The target is an NADPH-dependent FMN reductase-like domain-containing protein.

Target sequence: MKVLGISGSHRRGNTDFAVKRALSFCESHGIKGEFISLSDLRIEYCDDCGGCVKGRCPKGDDVEKILNAMAEADAIIIGSPTYFACVSGKLKALLDRTLPLRRQGFKLAGKIGGAIAIGGSRNGGQEFTTMAIRNWMLVQNMVVVSDKGTAHFGGIAVGRTPEDIKNDKTGLETIDNLALTICGLLSRKR

Starting antibody Fv, numbered sequentially along each chain: VH: QVQLVQSGAEVKKPGASVKVSCKASGYISTKNAMHWVRQAPGQGLEWMGYIVPLVDFTKYHQNFKDRVTMTRDTSISTAYMELSRLRSDDTAVYYCARTDYIDGEPISFAYWGQGTTVTVSS VL: DIVMSQSPSSLSASVGDRVTITCKSSQSIVQTSFKKELLAWYQQKPGKSPKLLIYWASNLESGVPDRFSGSGSGTDFTLTISSLQPEDFATYYCQQYKGGFTFGQGTKLEIK

The two are predicted to dock like this:
């Protein structure tokens, strides 16, 4: 069993930490984790060229390796900073490039999905950011889960400067419980 | 202050089953796994498996997975371990132990019950 | 299972001595996400439950005297007692908790 964690931040910081923390909880229960940060990757916009009709996008950037990792995982956790109540631009560019997975017979169907959002303040729009992520997961026919016990629609945390998410104990609990919910469902599949 | 209190000693015949309880007092997060570890007389520690109270899943060591059942009742903060088809080499002290976390990272078994002696003899 | 090999199996020492117990894992026990060494040390006195001494290979649990220390990385780990006290008579176990939660076979420490 394997969980893929993707951080949609433009640079390393609180979102990377949050996704890694969720993966750490999965690892402590014997579920292999893989972490991908978009900050170091080249992700070009989809230009609707139709070149992926045969199952592969013709662009020569880093997206293909991310799609392969998505297809290999049993669960996917996606984290994003909250930018104007939505995901980061870089994450949105990646999500637009996932059409080949659907064209290959819904390669993500049935996989477990969970969302994490980091904002600059409490009640800072993180719920809208997780909603955008969850809507993408639903379009890919994934099984979308929340954070059992804390009920915040996924991982919802506050972090403004690097590493200050560590001071948000309430937010960190939502991330922990999201990860544990995923672990529980994965253990039942196997 | 977390304390784990186990049920009393048991004497069983081969082929029987035993169910050991472990009640937690004090603050306990339901995300923390409850583990079971046994120690035969004069021997080392042997991990048997765990249950996570928050979610409904268990993980058993291969040596026990066809004979052990771990359950919990969160309303009374109690975990249970049932071992069936007992043999004489199941004679041991059975411990419950609970993980803890610092900044979300596991620090292993920070809390232990007092142990329950199970004797299997004809 | 990740096998934990502990050495020595028994040790006799005097109060005030420095003692060292080693533990070797059959494979790396480094956590992938935050790179913690998932290695713990326990003390068990006769008739008592084990007591956590050290986690993450080198971090002292609350209330443990600072004469206890842990070191090592990857597959090779060491517990050190810098100045042995009479109350340190016990059996010591290492444990990996990366996967399968396996224990070393134990080291019985006797005080002369």
């Amino acid at each position: 069993m394997k969980v893929l964690g993707i951080s949609g931040s433009h640079r390393r910081g609180n979102t990377d930490f949050a996704v890694k923390r969720a993966l750490s909880f999965c690892e402590s229960h014997g579920i292999k984790g893989e972490f991908i940060s978009l900050s170091d990757l080249r992700i070009e916009y989809c230009d609707d060229c139709g070149g992926c009709v045969k199952g592969r996008c013709p662009k020569g950037d880093d997206v293909e390796k991310i799609l392969n990792a998505m297809a290999e995982a049993d669960a996917i956790i996606i984290g994003s900073p909250t930018y104007f109540a939505c995901v980061s631009g870089k994450l949105k560019a990646l999500l637009d490039r996932t059409l080949p997975l659907r064209r290959q017979g819904f390669k993500l169907a049935g996989k477990i999905g969970g969302a994490i959002a980091i904002g600059g303040s409490r009640n800072g729009g993180q719920e809208f950011t997780t909603m955008a992520i969850r809507n993408w997961m639903l379009v890919q026919n994934m099984v979308v889960v929340s954070d059992k016990g804390t009920a915040h629609f996924g991982g919802i945390a506050v972090g403004r400067t690097p590493e200050d998410i560590k001071n948000d104990k309430t937010g960190l609990e939502t991330i922990d419980n999201l990860a544990l919910t995923i672990c529980g469902l994965l253990s039942r599949k196997r | 202050q977390v304390q784990l209190v186990q049920s009393g000693a048991e004497v069983k015949k081969p082929g029987a089953s035993v169910k050991v309880s472990c009640k937690a007092s004090g603050y306990i997060s339901t995300k923390n796994a409850m583990h079971w570890v046994r120690q035969a007389p004069g021997q080392g520690l042997e991990w048997m498996g765990y249950i996570v109270p928050l979610v409904d899943f268990t993980k058993y060591h291969q040596n026990f997975k066809d004979r052990v059942t771990m359950t919990r009742d969160t309303s009374i903060s109690t975990a249970y371990m049932e071992l069936s088809r007992l043999r004489s080499d199941d004679t041991a002290v059975y411990y419950c132990a609970r993980t803890d976390y610092i900044d979300g990272e596991p620090i292993s078994f920070a809390y232990w019950g007092q142990g329950t002696t199970v004797t299997v003899s004809s | 299972d990740i096998v934990m090999s502990q050495s020595p199996s028994s040790l006799s020492a005097s109060v005030g001595d420095r003692v060292t117990i080693t533990c070797k894992s059959s494979q790396s026990i480094v956590q992938t996400s935050f790179k913690k060494e998932l290695l713990a040390w326990y003390q068990q006195k006769p008739g008592k439950s084990p007591k956590l001494l050290i986690y993450w290979a080198s971090n002292l649990e609350s209330g443990v005297p600072d004469r206890f220390s842990g070191s090592g990385s990857g597959t090779d780990f060491t517990l050190t007692i810098s100045s042995l006290q009479p109350e340190d008579f016990a059996t010591y176990y290492c444990q990996q908790y990366k996967g399968g939660f396996t224990f070393g076979q134990g080291t019985k420490l006797e005080i002369k």

All structures and binding changes here come from a computational model judging predicted interfaces, and none is measured.

## Round 1: VH 105 and VL 34

In complex with the target, VH E105→K / VL F34→I is predicted to be an affinity-enhancing change, and it becomes the incumbent.

The local contacts don't explain the gain. VH E105 hydrogen bonds to target S24, whereas the lysine finds no steady partner. VL F34 lies against target F17, K20, R21 and S24, whereas the smaller isoleucine only grazes S24. Elsewhere, VH S29 gains a hydrogen bond and VH K31 a salt bridge, both to target E173. These may compensate, but neither mutation can take the credit alone.

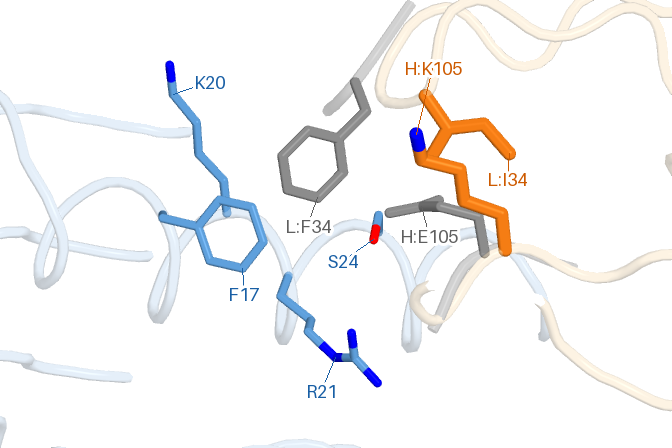
VL F34→I and VH E105→K, with old side chains in gray, new ones in orange, and target F17, K20, R21 and S24 in blue. Each close-up shows one of several predicted models, with close polar atoms joined by dashes; the text follows the consensus of the predictions, so the two can differ.

## Round 2: VH 33

Next is VH A33→P. Predicted affinity is about maintained, so the incumbent stays.

The alanine has no steady contact with the target, and proline only brushes target H29. The recently gained contacts with target E173 disappear at no clear cost, which makes them a doubtful explanation for round 1.

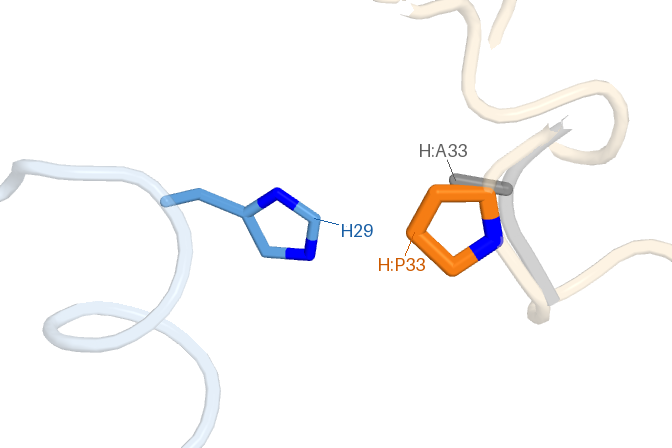
VH A33→P beside target H29.

## Round 3: VH 50, 101, 103 and VL 33

Set against the incumbent, the computed affinity of VH Y50→F / VH Y101→I / VH D103→S / VL S33→Y comes out behind, and the set is dropped.

Without its hydroxyl, VH F50 still rests on target H29 but loses the hydrogen bond to it. VH I101 still meets target F25, though no longer with an aromatic ring, and VH S103 gains a backbone hydrogen bond with target R21. At VL 33, tyrosine trades serine's hydrogen bond to target E27 for contact with target K20, L23, S24 and E27 and a bond to the backbone of target G33. That looks useful, so the VH changes may be masking a gain.

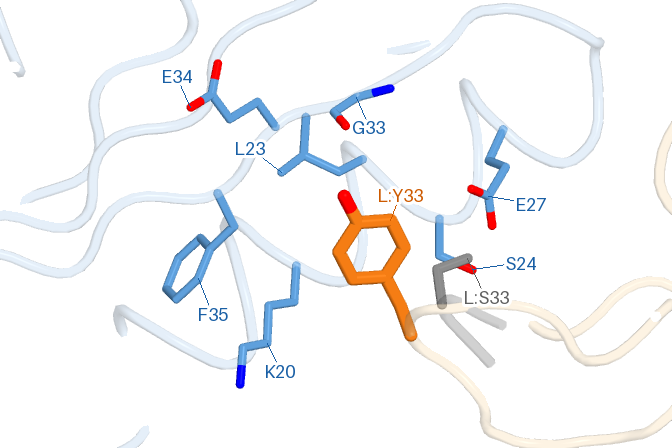
VL S33→Y among target K20, L23, S24, E27 and G33.

## Round 4: VH 54 and 101

VH L54→W / VH Y101→F is expected to bind far less tightly than the incumbent and is discarded.

In the incumbent, VH L54 sits against target N177 and L180, and VH Y101 against target F25. The variant cannot be placed reliably on the target, so its contacts are unknown. Tryptophan may be too bulky for the leucine's place beside the helix, but the missing tyrosine hydroxyl could also matter.

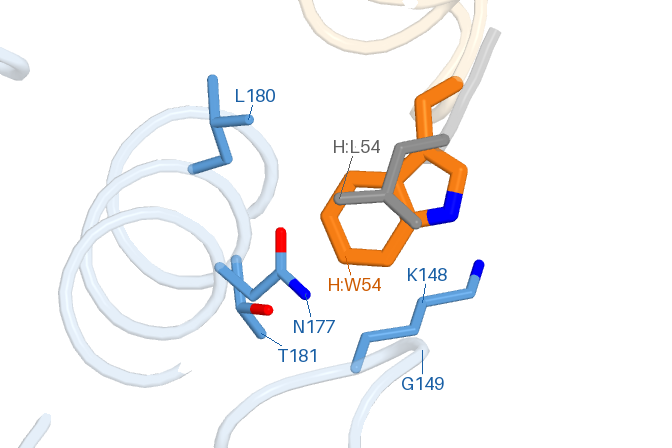
VH L54→W with target K148, N177 and L180.

## Round 5: VH 50, 52, 57 and 101

VH Y50→L / VH V52→L / VH F57→M / VH Y101→F leaves the modelled hold on the target far looser, and the incumbent stands.

The original CDR-H2 residues cover neighbouring helices: VH Y50 meets target H29, VH V52 meets target L180, and VH F57 spans target H29 and S187. No trustworthy pose emerges for the variant. The replacements are all hydrophobic, which suggests that shape or hydrogen bonding matters too. VH Y101→F is shared with round 4 but is never tested alone.

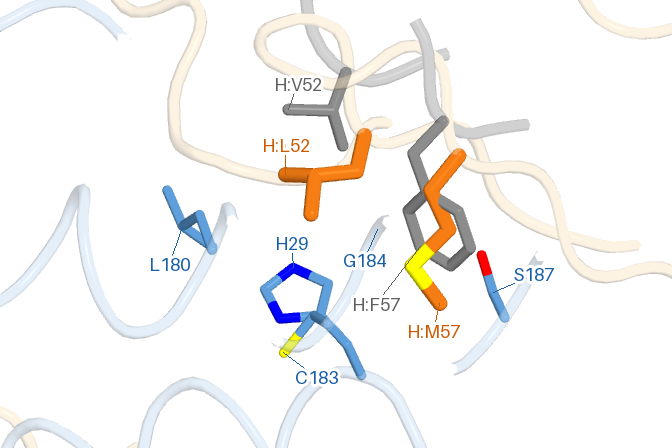
VH F57→M and VH V52→L near target H29, L180 and S187.

## Round 6: VL 33

VL S33→F is a predicted affinity-enhancing change and is carried forward.

Serine offers just a hydrogen bond to target E27. Phenylalanine spreads across target K20, L23, S24 and E27 on the helix and G33, E34 and F35 on the adjacent strand, with a backbone hydrogen bond to E27 as well. The likely benefit is burial of nonpolar surface between helix and strand. Tyrosine reaches much the same patch in round 3, so that loss may reflect either its hydroxyl or the accompanying mutations.

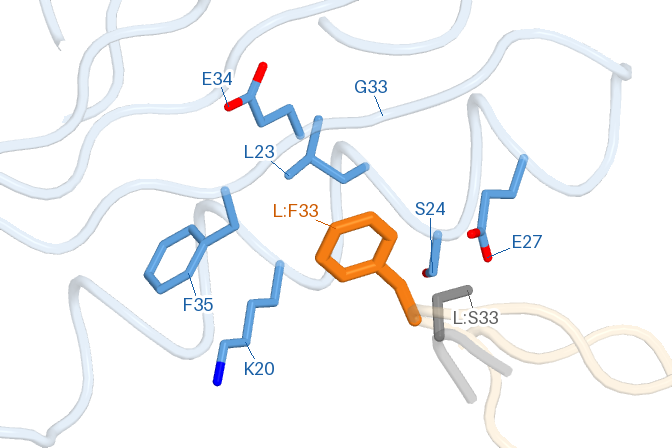
VL S33→F with target K20, L23, S24, E27, G33, E34 and F35.

## Round 7: VH 55, 104 and VL 31, 34

This round brings VH V55→E / VH G104→W / VL Q31→S / VL I34→H. Predicted affinity is greatly worsened, and nothing is kept.

The new contacts look attractive. VH E55 adds a salt bridge to target K148, and VH W104 presses against target R21, S24, F25 and D176, where glycine hardly makes contact. VL S31 and VL H34 hydrogen bond to target E27 and S24, respectively. However, VH K31 loses its salt bridge to target D176, which now bonds to the tryptophan. The large ring may be displacing better interactions, though the blame can't be assigned from this set.

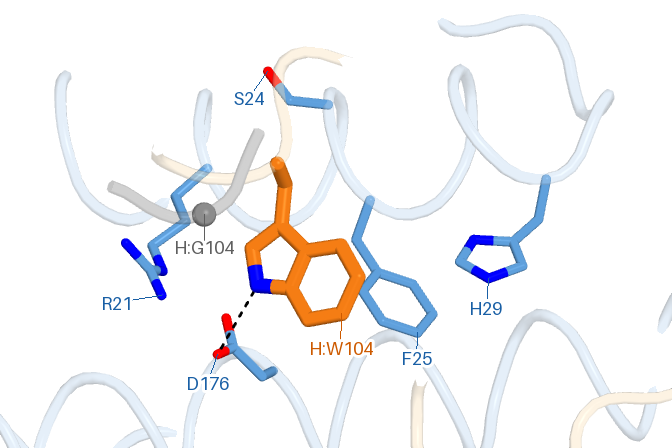
VH G104→W among target R21, S24, F25 and D176.

## Round 8: VH 57 and VL 31, 32, 33

The modelled affinity of VH F57→D / VL Q31→H / VL T32→H / VL F33→M comes out far behind that of the incumbent, which stays.

This set removes the VL F33 ring, alters the neighbours that bond to target E27, and puts a charge where VH F57 meets target H29 and S187. The predicted placement is too uncertain to read new contacts from. Losing aromatic packing on both chains is a plausible cause.

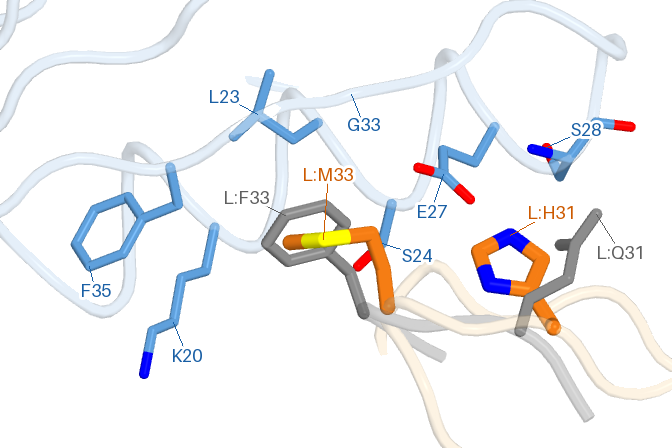
VL F33→M and VL Q31→H near target K20, L23, S24, E27 and F35.

## Round 9: VL 101

By the prediction, VL F101→T may well bind as tightly as the incumbent, and it is not adopted.

The phenylalanine only skims target S28, and threonine makes no lasting contact. This CDR-L3 ring seems to contribute little to the interface.

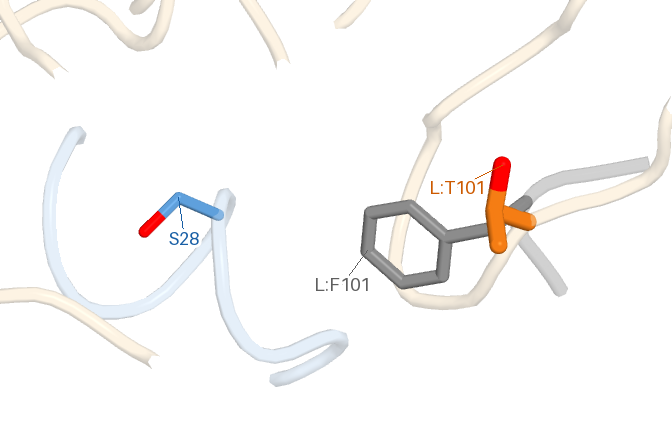
VL F101→T beside target S28.

## Round 10: VH 55

VH V55→N leaves the predicted hold about as it was, so valine stays.

Valine's nonpolar contact with target L180 gives way to a hydrogen bond to that residue's backbone, apparently an even trade. A backbone hydrogen bond with target R188 survives the swap.

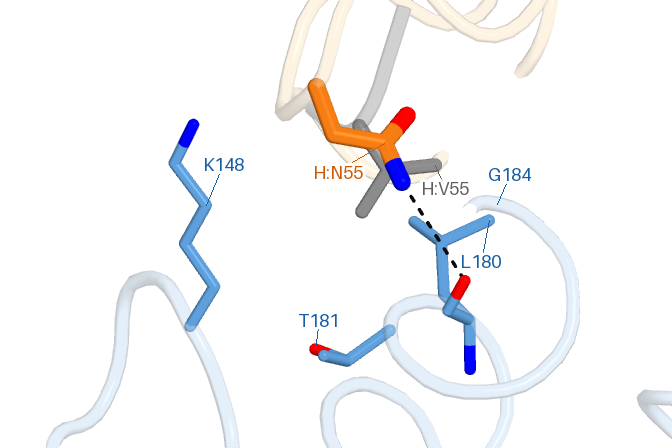
VH V55→N with target K148, L180, T181 and G184.

## Round 11: VH 57 and VL 31, 34, 36

VH F57→L / VL Q31→N / VL I34→F / VL K36→I is computed to be affinity-neutral, and the incumbent is unchanged.

VH L57 keeps contact with target H29 but not S187. The restored VL F34 reaches target F17 and R21, and VL N31 hydrogen bonds to target S24 and E27. VL 36 has no steady contact in either form. Meanwhile VL F33 loses its backbone bond with target E27 and its contact with target E34, so gains and losses may cancel.

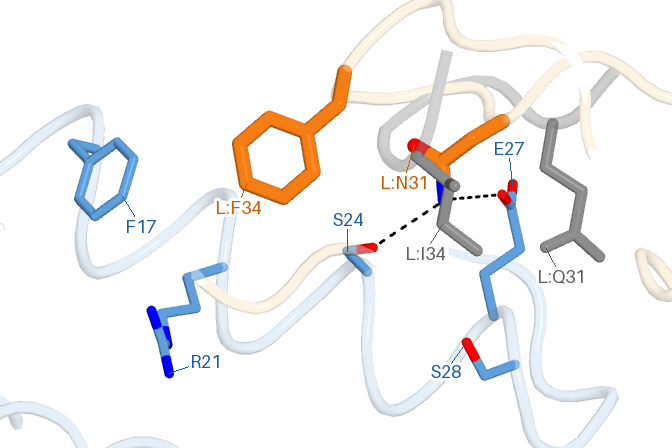
VL I34→F and VL Q31→N with target F17, R21, S24 and E27.

## Round 12: VL 31

Here VL Q31→N comes alone. Computed affinity is roughly maintained, and glutamine stays.

The shorter amide still lies against target E27 but no longer hydrogen bonds to its backbone. That bond appears to be worth little, as is common where water can substitute.

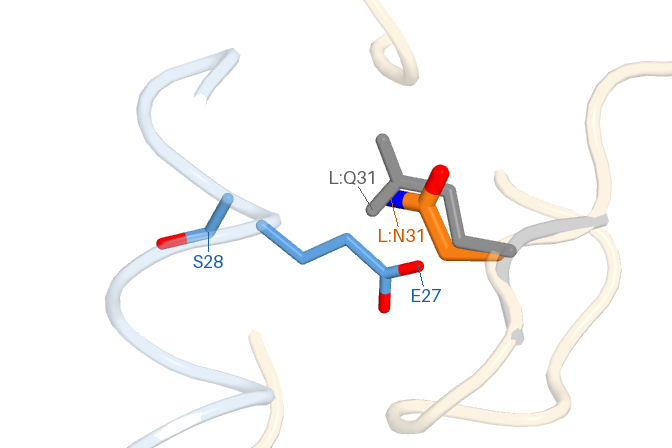
VL Q31→N beside target E27 and S28.

## Round 13: VH 33, 57, 105 and VL 34

The predicted affinity of VH A33→P / VH F57→L / VH K105→V / VL I34→F comes out ahead, making this the new incumbent.

VL F34 again covers target F17, K20, R21 and S24, where a ring can lie along the nonpolar stems of lysine and arginine. VH L57 retains target H29, while VH P33 and VH V105 lightly touch target H29 and S24, respectively. Elsewhere, VH D103 gains a salt bridge to target K166, and VL Q31 and T32 regain hydrogen bonds to target S24 and E27.

VH F57→L and VL I34→F also appear in the neutral round 11, and VH A33→P is neutral in round 2. VH K105→V is therefore a tempting explanation, but the gain may need the combination.

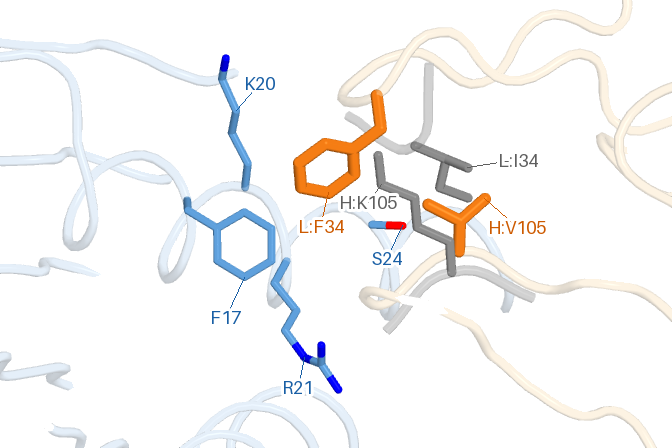
VL I34→F and VH K105→V by target F17, K20, R21 and S24, with the old binder laid onto the new pose.

## Round 14: VH 57

Taken alone, VH L57→K is expected to bind less tightly than the incumbent, so leucine stays.

Lysine leaves target H29 for S187. Its neighbours also let go, with VH V52 losing target L180 and VH L54 losing target K148. A hydrophobic residue at VH 57 probably helps seat the whole CDR-H2 loop.

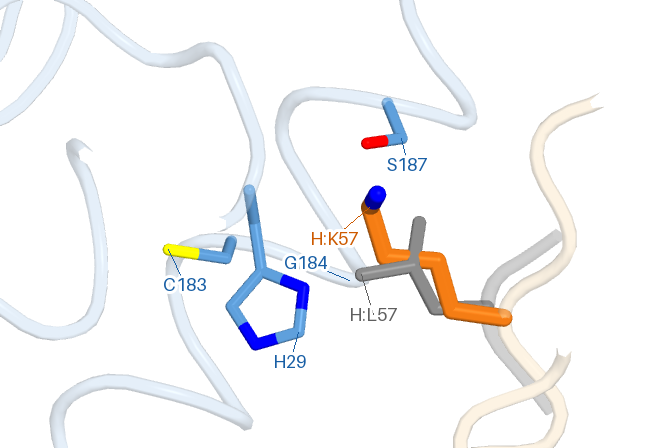
VH L57→K with target H29, C183, G184 and S187.

## Round 15: serine at VH 52

VH V52→S leaves the modelled hold much as it was, and it is not carried forward.

Valine rests against target L180, while serine only just reaches L180 and H29. VH Y50 loses its hydrogen bond to target H29, but other contacts appear, including VH K31 with target F25 and VL F33 with target E34. Small adjustments seem to absorb the change.

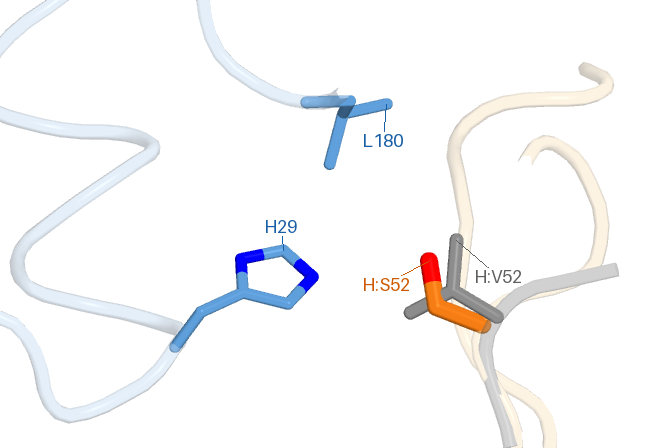
VH V52→S near target H29 and L180.

## Round 16: VH 104

VH G104→D is predicted to be a strongly affinity-reducing change and is rejected.

The backbone hydrogen bond with target S24 remains, and aspartate adds contact with target R21, so the contacts alone don't explain the drop. There may be too little room for a side chain, the carboxylate may be repelled by target D176, or the loop may need glycine's backbone flexibility. Crowding or backbone strain would also fit the tryptophan in round 7.

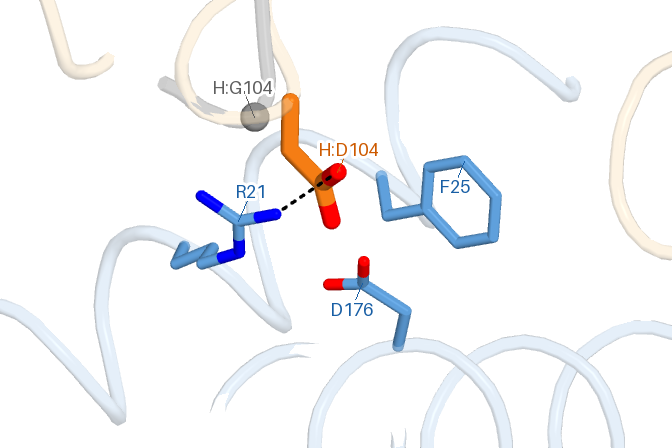
VH G104→D among target R21, F25 and D176.

## Round 17: tyrosine at VH 52

The mutation is VH V52→Y. Predicted affinity is worsened, and valine stays.

Tyrosine reaches target H29 as well as L180, but VH K31 loses contact with target L180 and VH L54 loses its backbone bond with target K148. Since serine is tolerated here, the likely problem is bulk pushing the neighbours out of place.

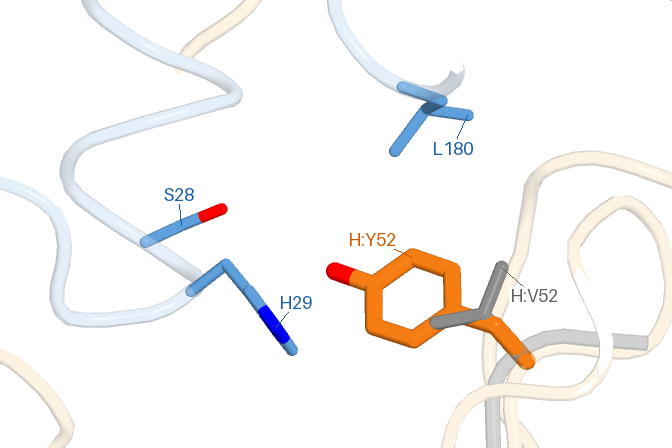
VH V52→Y with target S28, H29 and L180.

## What the predictions favor

The best design is the round 13 incumbent, which has a confidently modelled interface and is predicted to bind far better than the start. Its net mutations are VH A33→P / VH F57→L / VH E105→V / VL S33→F, with VL F34 back as it began.

Final sequences: VH: QVQLVQSGAEVKKPGASVKVSCKASGYISTKNPMHWVRQAPGQGLEWMGYIVPLVDLTKYHQNFKDRVTMTRDTSISTAYMELSRLRSDDTAVYYCARTDYIDGVPISFAYWGQGTTVTVSS VL: DIVMSQSPSSLSASVGDRVTITCKSSQSIVQTFFKKELLAWYQQKPGKSPKLLIYWASNLESGVPDRFSGSGSGTDFTLTISSLQPEDFATYYCQQYKGGFTFGQGTKLEIK

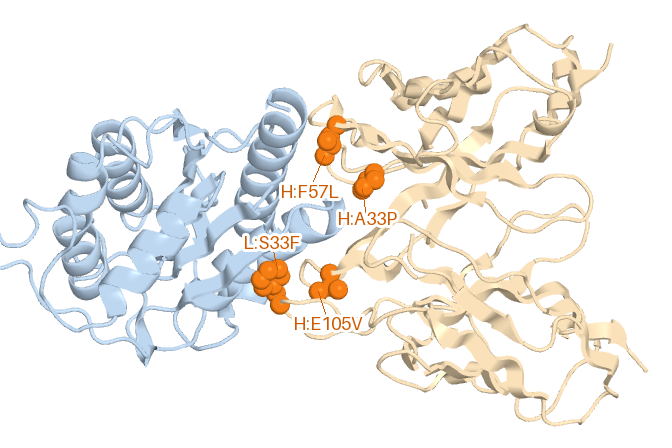
The final complex, with the target in pale blue, the binder in pale orange and side chains that differ from the start as orange spheres.

The predictions favor an aromatic CDR-L1 against the target helix running from F17 to H29. The clearest case is phenylalanine at VL 33, bridging that helix and the strand at target G33 to F35. The best design also has phenylalanine at VL 34, although isoleucine is workable, and polar residues at VL 31 and 32 that bond to target S24 and E27.

On VH, they favor glycine at 104, a small residue at 52 beside target L180, and leucine or phenylalanine at 57 against target H29. The best design also keeps VH Y50 on target H29, VH L54 on target K148 and N177, and VH Y101 on target F25, though these are only ever mutated in groups. Salt bridges join VH K31 to target D176 and VH D103 to target K166.

There is some latitude at VH 55, VL 31 and VL 101. The things to avoid are charge at VH 57, bulk at VH 52 and possibly VH 54, and a large or acidic side chain at VH 104, even when the replacement appears to add contacts.